Student: The target is a DUF86 domain-containing protein from Burkholderiaceae: MKGKEQRLPDYLGHMVEAIDRIGAYVGPMDKAGFVANMLVVDAVIRNIEVIGEASNKVRKHHRAFADEHPEVPWQGCYEMRSVVAHDYFKVDLDIVWETIKNDLPGMRRDVQALLDRLAREQGAAAPSSQGTGD

The starting design is an 85-residue minibinder: MDEELERELREVLEEIAERQVKKGRSFIDWLSEFAQRQGAKGEPDGSVTLTLDDGRVVRISREDYAYLLKMLMRLMMEEKERRAQ

Folding the sequences together gives this model.
């Protein structure tokens, strides 16, 4: 019980943090600037993988939560690794750019909303302040 | 993957792309549902068994599976652009 509930906000936090890192790395670049900067490209791809790893842990260790919140594509995030990093010589940068611009912003909003809800529920049920008295 | 199989699969993927984009669904949303219904099953030898939306079952390499996923995402990007015009 303890590790399951404590780890859920951590996994969601890892997803938000990775999306925010991608935004910071890309900054004001346009697509031409992005595809010309292999350091940024590599960092972005790594963080897409971090998102997938965290989402897979939610799906595997918090199945009921994942099932209740299908607005986040938990398994799809994990499976994106087959699309973005198939071959280190043949990264499809159009696909990576599409992911950054059109998939990640909505995902961030959805995951952050879940984090905010969990924080309110934990604040309302804070056992050390009321329930247990210990 | 042989050219005839690739051509047949492309036709299926084009239909998927059109339906999903018409519904306003993203590639990652489709991929999540596809994986949840076990549309792609990894085999011990490293190949992937696909169960496609039309019920067809094919067994392909992991490299060909990645290629088909990239093709679908690109087809969806193209369909989105076509509809935005």
């Amino acid at each position: 019980m303890k590790g399951k509930e404590q780890r859920l906000p951590d996994y969601l936090g890892h997803m938000v943090e990775a999306i925010d890192r991608i935004g910071a790395y890309v900054g004001p670049m346009d697509k031409a600037g992005f595809v010309a900067n292999m350091l940024v490209v590599d960092a972005v791809i790594r963080n897409i993988e971090v998102i997938g790893e965290a989402s897979n842990k939610v799906r595997k260790h918090h199945r009921a939560f994942a099932d209740e919140h299908p607005e986040v594509p938990w398994q799809g995030c994990y499976e994106m690794r087959s699309v973005v990093a198939h071959d280190y010589f043949k990264v499809d940068l159009d696909i990576v750019w599409e992911t950054i611009k059109n998939d990640l912003p909505g995902m961030r909003r959805d995951v952050q909303a879940l984090l905010d809800r969990l924080a309110r529920e934990q604040g309302a049920a804070a056992p050390s302040s009321q329930g247990t008295g210990d | 993957m042989d050219e005839e199989l690739e051509r047949e699969l492309r036709e299926v993927l084009e239909e998927i792309a059109e339906r999903q984009v018409k519904k306003g669904r993203s590639f990652i949303d489709w991929l999540s549902e596809f994986a949840q219904r076990q549309g792609a099953k990894g085999e011990p030898d490293g190949s992937v068994t696909l169960t496609l939306d039309d019920g067809r079952v094919v067994r392909i390499s992991r490299e060909d599976y990645a290629y088909l996923l990239k093709m679908l995402m690109r087809l969806m990007m193209e369909e989105k652009e076509r509809r935005a015009q």

Where do they meet?

Tutor: On a mostly helical surface. The binder's second helix lays Phe27, Ile28 and Leu31 over a largely nonpolar patch that includes target Pro73, Met80 and Val83. Its third helix covers target Val83 and Ile95 and reaches the acidic Asp92, Asp94 and Glu98. All the structures and binding effects we discuss are computed predictions, not measurements.

Student: What's the verdict on K70L/R74K?

Tutor: Unfavourable, with far weaker predicted binding. In the third helix, Lys70 rests against target Val83 and Ile95, while Arg74 forms salt bridges with target Asp92 and Asp94. The variant has no reliable placement on the target. Lysine may bridge two carboxylates less well than arginine, but the replacements can't be judged separately. The start remains the incumbent, the best design so far, on which each variant is built.

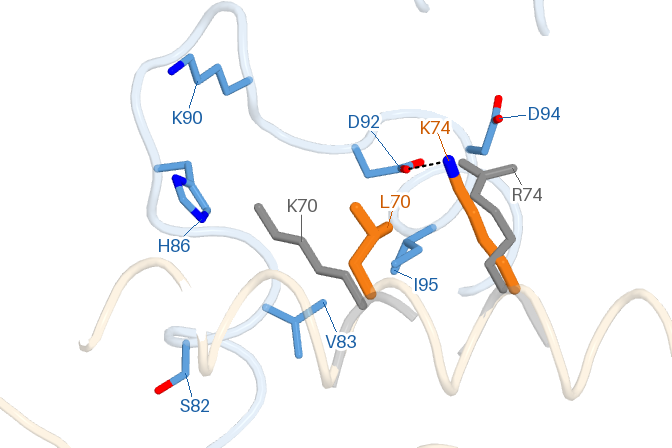
K70L/R74K near target Val83, Asp92, Asp94 and Ile95, with old side chains gray, new ones orange and target residues blue. Here and below, any dashes link polar atoms that lie close in one sampled model; only those that persist from model to model count as bonds in the text.

Student: Rate M73H: helps, hurts, or neutral?

Tutor: It hurts, in the prediction. Met73, also in the third helix, touches target Ile95 and Glu98. Histidine meets target Asp94 and Ile95, while binder Arg74 loses its bridge to target Asp92. A compact polar ring probably covers this surface less well.

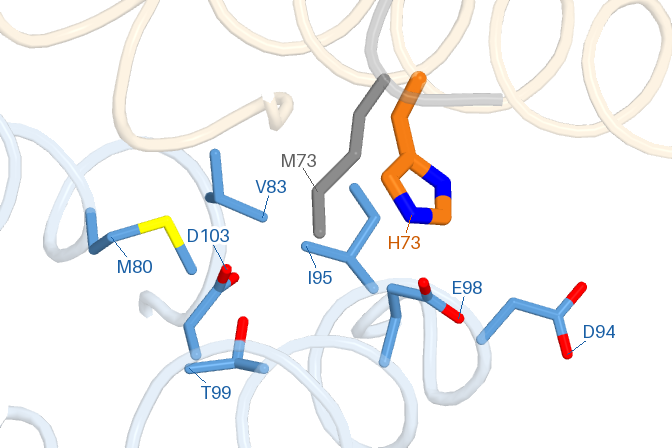
M73H beside target Asp94, Ile95 and Glu98.

Student: Does the I28F variant represent an improvement in binding?

Tutor: No, a large predicted regression. Ile28 nestles among target Pro73, Gly76, Cys77, Met80 and Asp103. With phenylalanine, no dependable complex emerges, which suggests that this design has trouble accommodating the ring.

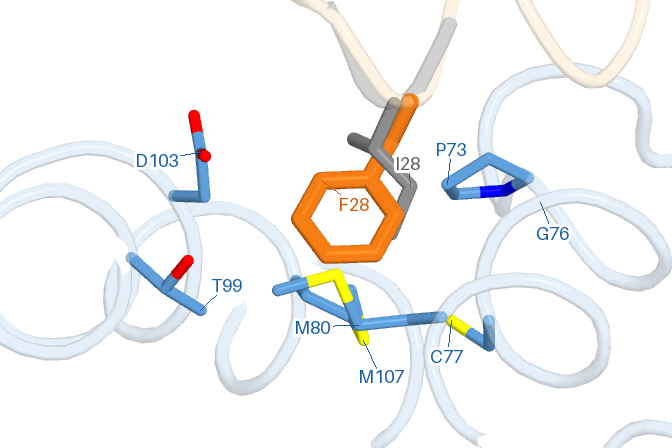
I28F among target Pro73, Cys77, Met80 and Asp103.

Student: How does M73W affect recognition of the target?

Tutor: Predicted recognition improves. Tryptophan keeps methionine's contacts with target Ile95 and Glu98 and adds Asp94, and binder Tyr65 now meets target Ser82. The broad ring plausibly covers enough surface to outweigh the losses, including binder Lys80's salt bridge to target Glu98. This becomes the incumbent.

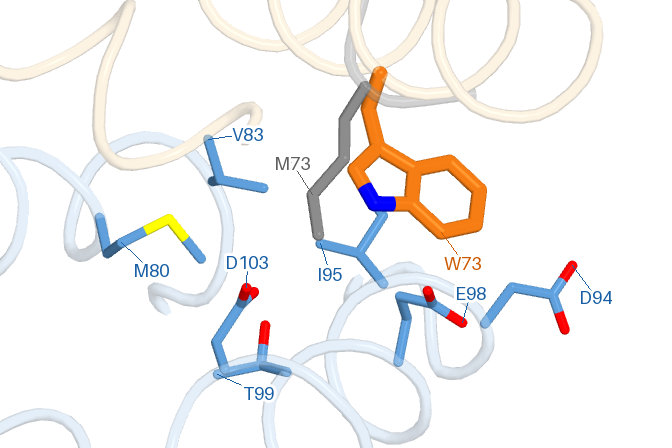
M73W beside target Asp94, Ile95 and Glu98.

Student: Should I expect M77L to boost binding?

Tutor: No, expect a steep decline. Met77, a helical turn beyond Trp73, leans on target Glu98. Leucine only grazes it, and binder Tyr65 leaves target Ser82. Methionine's longer, flexible chain may supply the necessary reach.

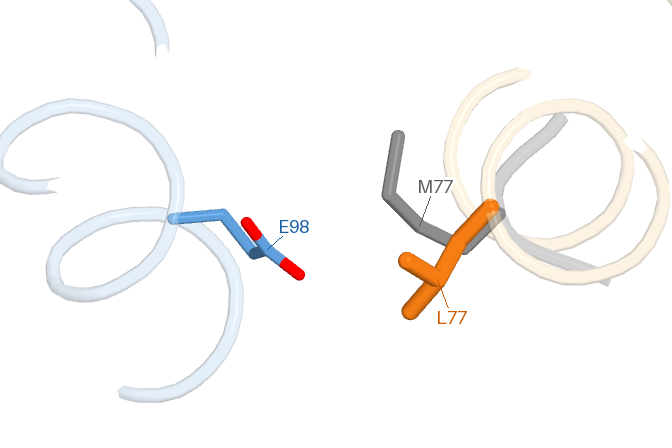
M77L next to target Glu98.

Student: What's the verdict on I28W?

Tutor: Unfavourable: modelled binding weakens. Tryptophan gives up target Pro73, Gly76 and Cys77, lying toward Val83 and Ile95 and hydrogen bonding to Thr99 and Asp103. Binder Phe27 and Leu31 both lose target Met80, so the new bonds apparently don't repay the disturbed packing.

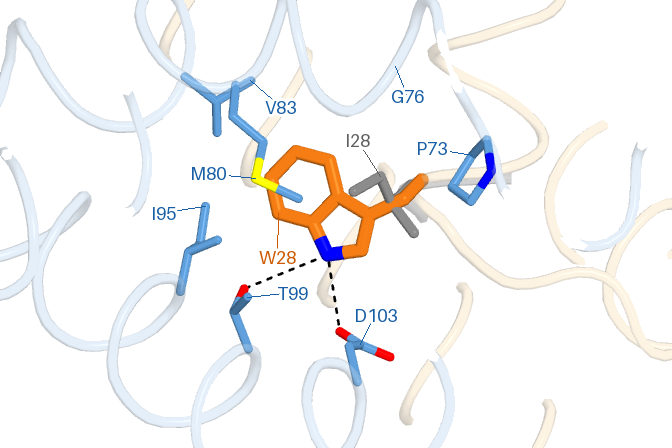
I28W among target Pro73, Met80, Thr99 and Asp103.

Student: Does S32T help, hurt, or do neither?

Tutor: It's predicted to hurt badly. Ser32, in the second helix, touches target Pro73 and hydrogen bonds to the backbone of Gln75 and Gly76. Threonine keeps a hydroxyl, yet the variant finds no convincing fit. Its branch close to the backbone may crowd the contact or strain the helix.

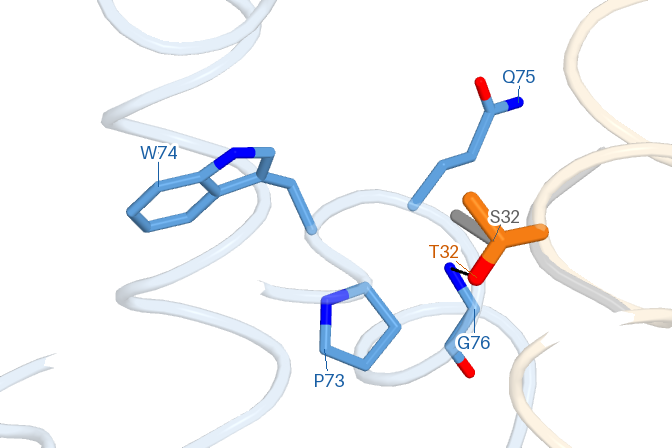
S32T near target Pro73, Gln75 and Gly76.

Student: Is Y65N an improvement?

Tutor: No, a computed regression. Tyr65, in the third helix, lies against target Ser82, whereas asparagine makes no lasting contact, probably because it is too short. Binder Phe27 also loses target Val83.

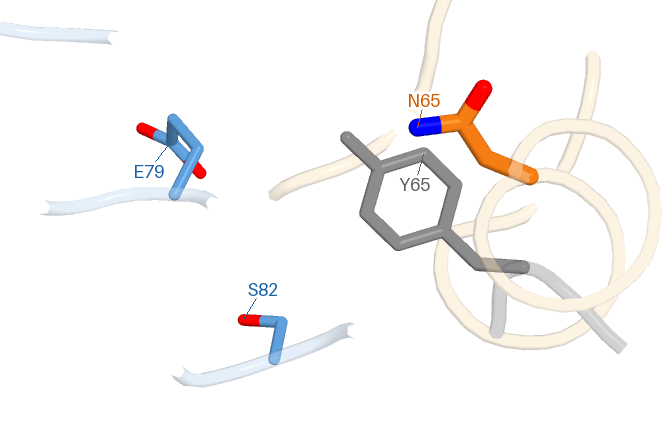
Y65N near target Glu79 and Ser82.

Student: Could you help me understand how L31S affects recognition?

Tutor: Recognition suffers greatly in the model. Leu31 presses on target Glu79 and Met80, and with serine the binder can't be placed with confidence. A small polar side chain would likely leave that methionine poorly covered.

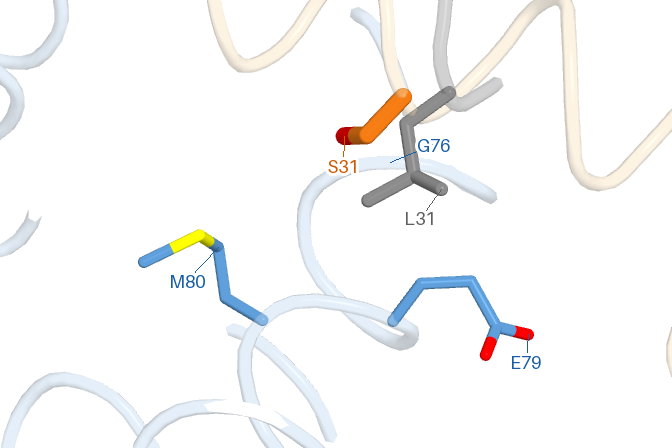
L31S facing target Gly76, Glu79 and Met80.

Student: Should I expect a boost from W73K?

Tutor: No, expect a sharp decline. Trp73 spans target Asp94, Ile95 and Glu98. Lysine retains only Ile95 and forms no salt bridge, despite the acids nearby. Coverage seems to matter more here than complementary charge.

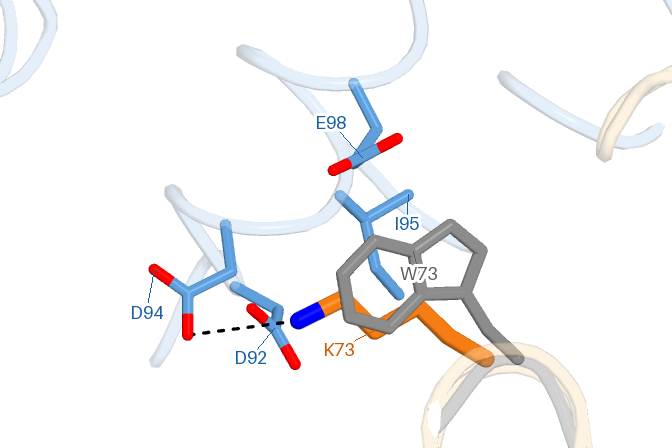
W73K near target Asp92, Asp94, Ile95 and Glu98.

Student: What's the verdict on S32E/A35K?

Tutor: Unfavourable, with weaker predicted binding. Glu32 keeps serine's hydrogen bonds and adds one to the backbone of target Trp74. A turn along, Lys35 keeps alanine's contact with target Gln75 and gains a salt bridge to Glu79. These richer contacts don't explain the result, though stripping water from charged groups can be costly.

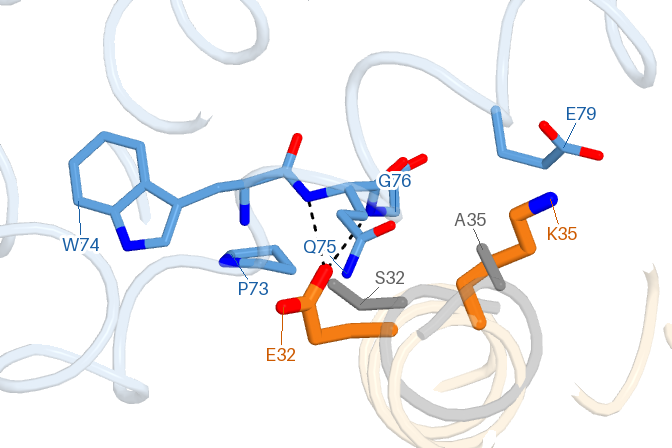
S32E/A35K alongside target Trp74, Gln75, Gly76 and Glu79.

Student: How would you rate W73Y?

Tutor: It hurts predicted binding severely. Where tryptophan lies across target Asp94, Ile95 and Glu98, tyrosine yields no trustworthy arrangement. Being aromatic apparently isn't enough, and the size or shape of the double ring may matter.

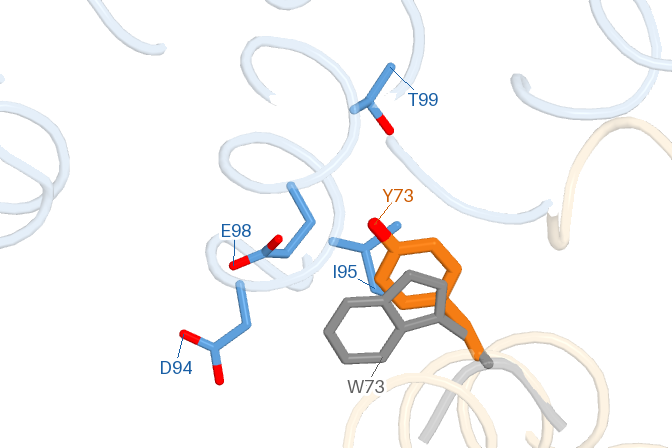
W73Y beside target Asp94, Ile95, Glu98 and Thr99.

Student: Does A35Q/W73Y improve binding?

Tutor: No, it's a large predicted regression. Ala35 touches target Gln75 and Trp73 covers the area around target Ile95, but the variant has no reliable binding position. Since W73Y alone behaves similarly, we learn only that glutamine doesn't rescue it.

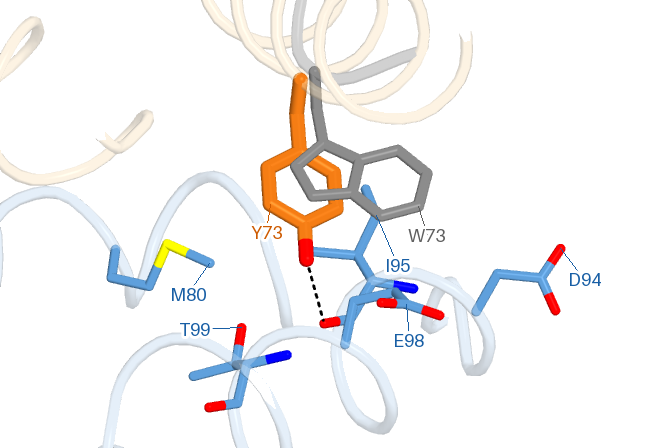
The W73Y replacement of A35Q/W73Y, near target Met80, Asp94, Ile95 and Glu98.

Student: What does S26R/G42D do to recognition?

Tutor: Modelled recognition improves. Ser26, in a loop, hardly reaches target Asp103, while arginine rests against it and hydrogen bonds to the backbone of target Glu71. Gly42, in the first strand, has no stable partner, while aspartate hydrogen bonds to target Tyr78 and pairs with the positive Arg81. Both extend the interface, and either could be responsible. Both join Trp73 in the incumbent.

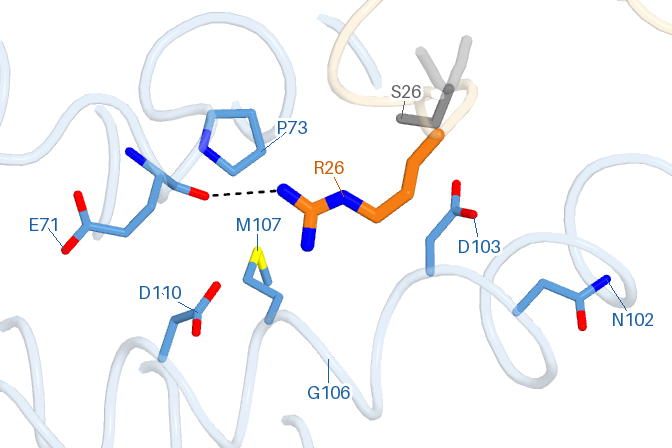
S26R near target Glu71, Pro73 and Asp103.

Student: Should I expect R26N/I28F to boost binding?

Tutor: Yes, a boost is predicted, and both are carried forward. Asn26 stays against target Asp103 but drops the bond to Glu71. Phe28 loses isoleucine's contact with target Gly76 and its backbone bond to Asp103, yet still touches Pro73, Cys77 and Asp103 and adds Met80, Thr99, Leu104 and Met107. That largely nonpolar pocket should suit a phenyl ring.

Earlier, I28F alone fares far worse, but binder positions 26, 42 and 73 now differ. The ring's effect seems to depend on context, and no variant isolates which difference matters.

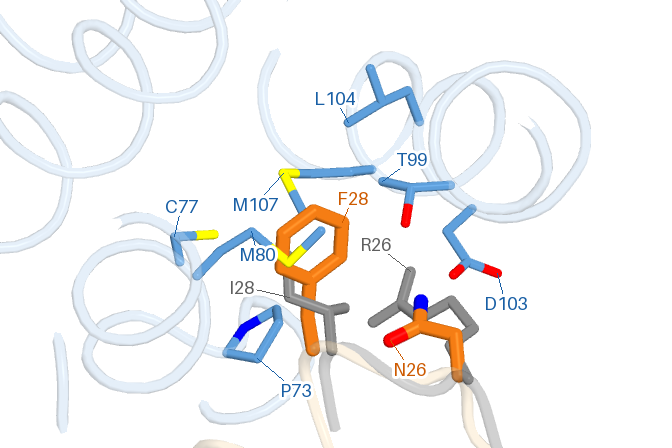
R26N/I28F with target Pro73, Met80, Asp103, Leu104 and Met107.

Student: What's the verdict on D42Q/W73D?

Tutor: Very unfavourable in the prediction. The binder shifts: residue 42 leaves target Tyr78 and Arg81 for Met38, and residue 73 leaves target Ile95 and Glu98 for Arg21, Tyr25 and Asn47. Removing a salt bridge could contribute, as could putting a small acid beside an acidic patch.

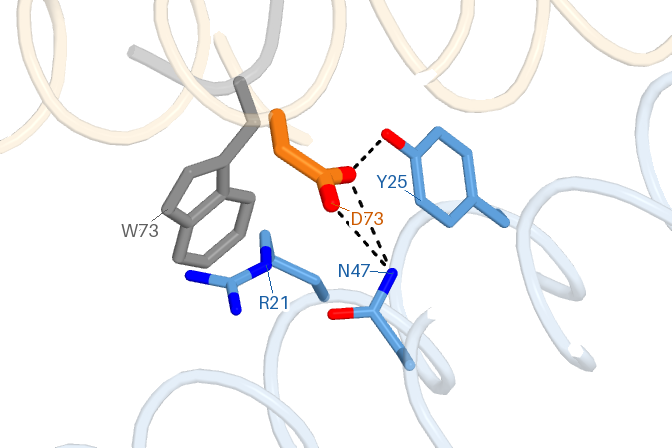
W73D near target Arg21, Tyr25 and Asn47, with the old binder laid onto the new pose.

Student: Rate D29N/Y65I: helps, hurts, or neutral?

Tutor: It hurts computed binding greatly. Residue 29, in the second helix, only brushes target Pro73 either way. Tyr65 hydrogen bonds to target Glu79 and lies against it and Ser82, while isoleucine holds neither. Together with Y65N, that points toward the lost tyrosine, without clearing D29N.

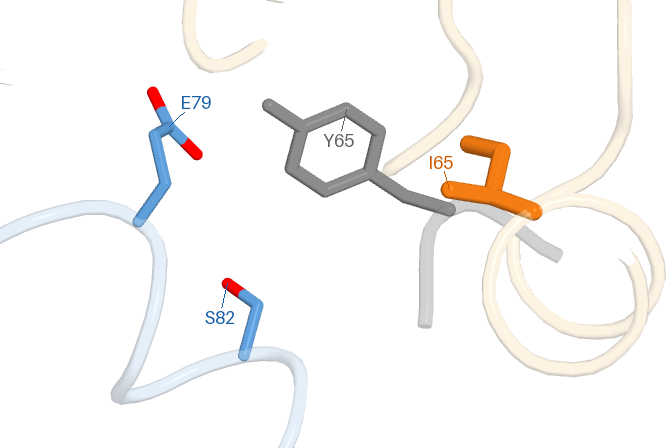
Y65I near target Glu79 and Ser82.

Student: Does W30A represent an improvement?

Tutor: Yes, a predicted improvement, making it the incumbent. Neither side chain at this second-helix position keeps contact with the target, and binder Glu63 loses target Tyr88, so the contacts don't explain the gain. An effect on the binder's own packing is possible.

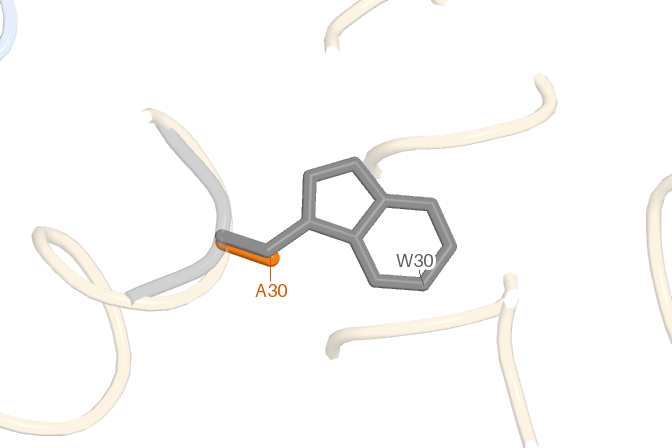
W30A, with no target residue close enough to be drawn.

Student: How does recognition respond to L31Y/A66L?

Tutor: It's predicted to suffer greatly. Leu31 meets target Gly76, Glu79 and Met80, whereas tyrosine meets Met80 and Val83. In the third helix, Ala66 skims target Ser82, whereas leucine also lands on Val83. Binder Phe27 loses that valine, and binder Tyr65 loses target Ser82. Crowding is plausible, from either replacement or both.

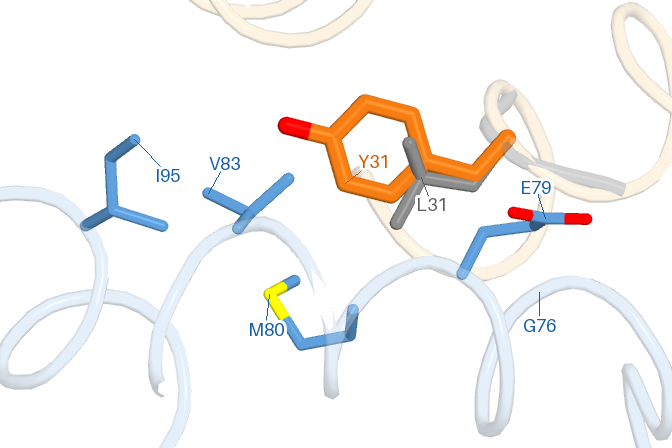
L31Y among target Gly76, Glu79, Met80 and Val83.

Student: Which design comes out best overall?

Tutor: The one carrying S26N/I28F/W30A/G42D/M73W relative to the start. Its predicted binding is far better, and its interface is modelled with confidence: MDEELERELREVLEEIAERQVKKGRNFFDALSEFAQRQGAKDEPDGSVTLTLDDGRVVRISREDYAYLLKMLWRLMMEEKERRAQ

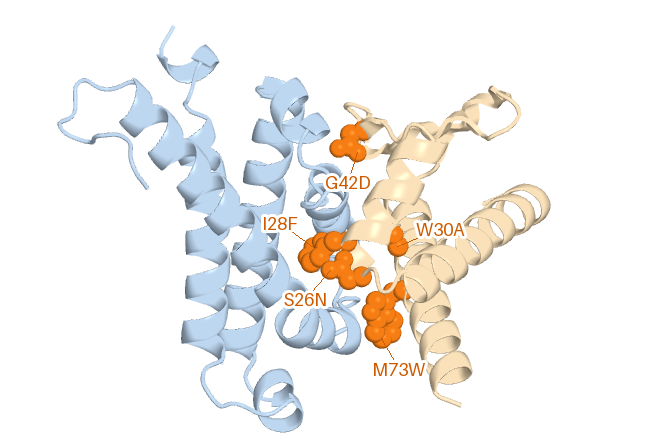
The whole final complex, with the target pale blue, the binder pale orange and side chains that differ from the start as orange spheres.

Student: So what does this target want from a binder?

Tutor: The predictions favour a closely fitted nonpolar centre. Binder Phe27 and Leu31 cover target Met80, and Phe28 reaches toward target Leu104 and Met107, though that ring is favoured only in the later setting. At binder position 73, tryptophan against target Asp94 and Ile95 outranks methionine, histidine, lysine and tyrosine.

Around that centre, they favour a small Ser32 bonding to the backbone of target Gly76, Tyr65 reaching target Glu79 and Ser82, and methionine over leucine at binder position 77. The best design also sets Asp42 against target Tyr78, Leu69 and Lys70 against target Val83, and Glu63 and Lys80 in salt bridges with target Lys90 and Glu98, though their individual worth is untested. Away from the interface, alanine is preferred to tryptophan at binder position 30.

On the binder, the predictions advise against tryptophan at 28, threonine at 32, small polar residues at 31 or 65, and extra bulk at 31 and 66 together. Nor do added hydrogen bonds or salt bridges guarantee better predicted binding, particularly when the central packing is disturbed.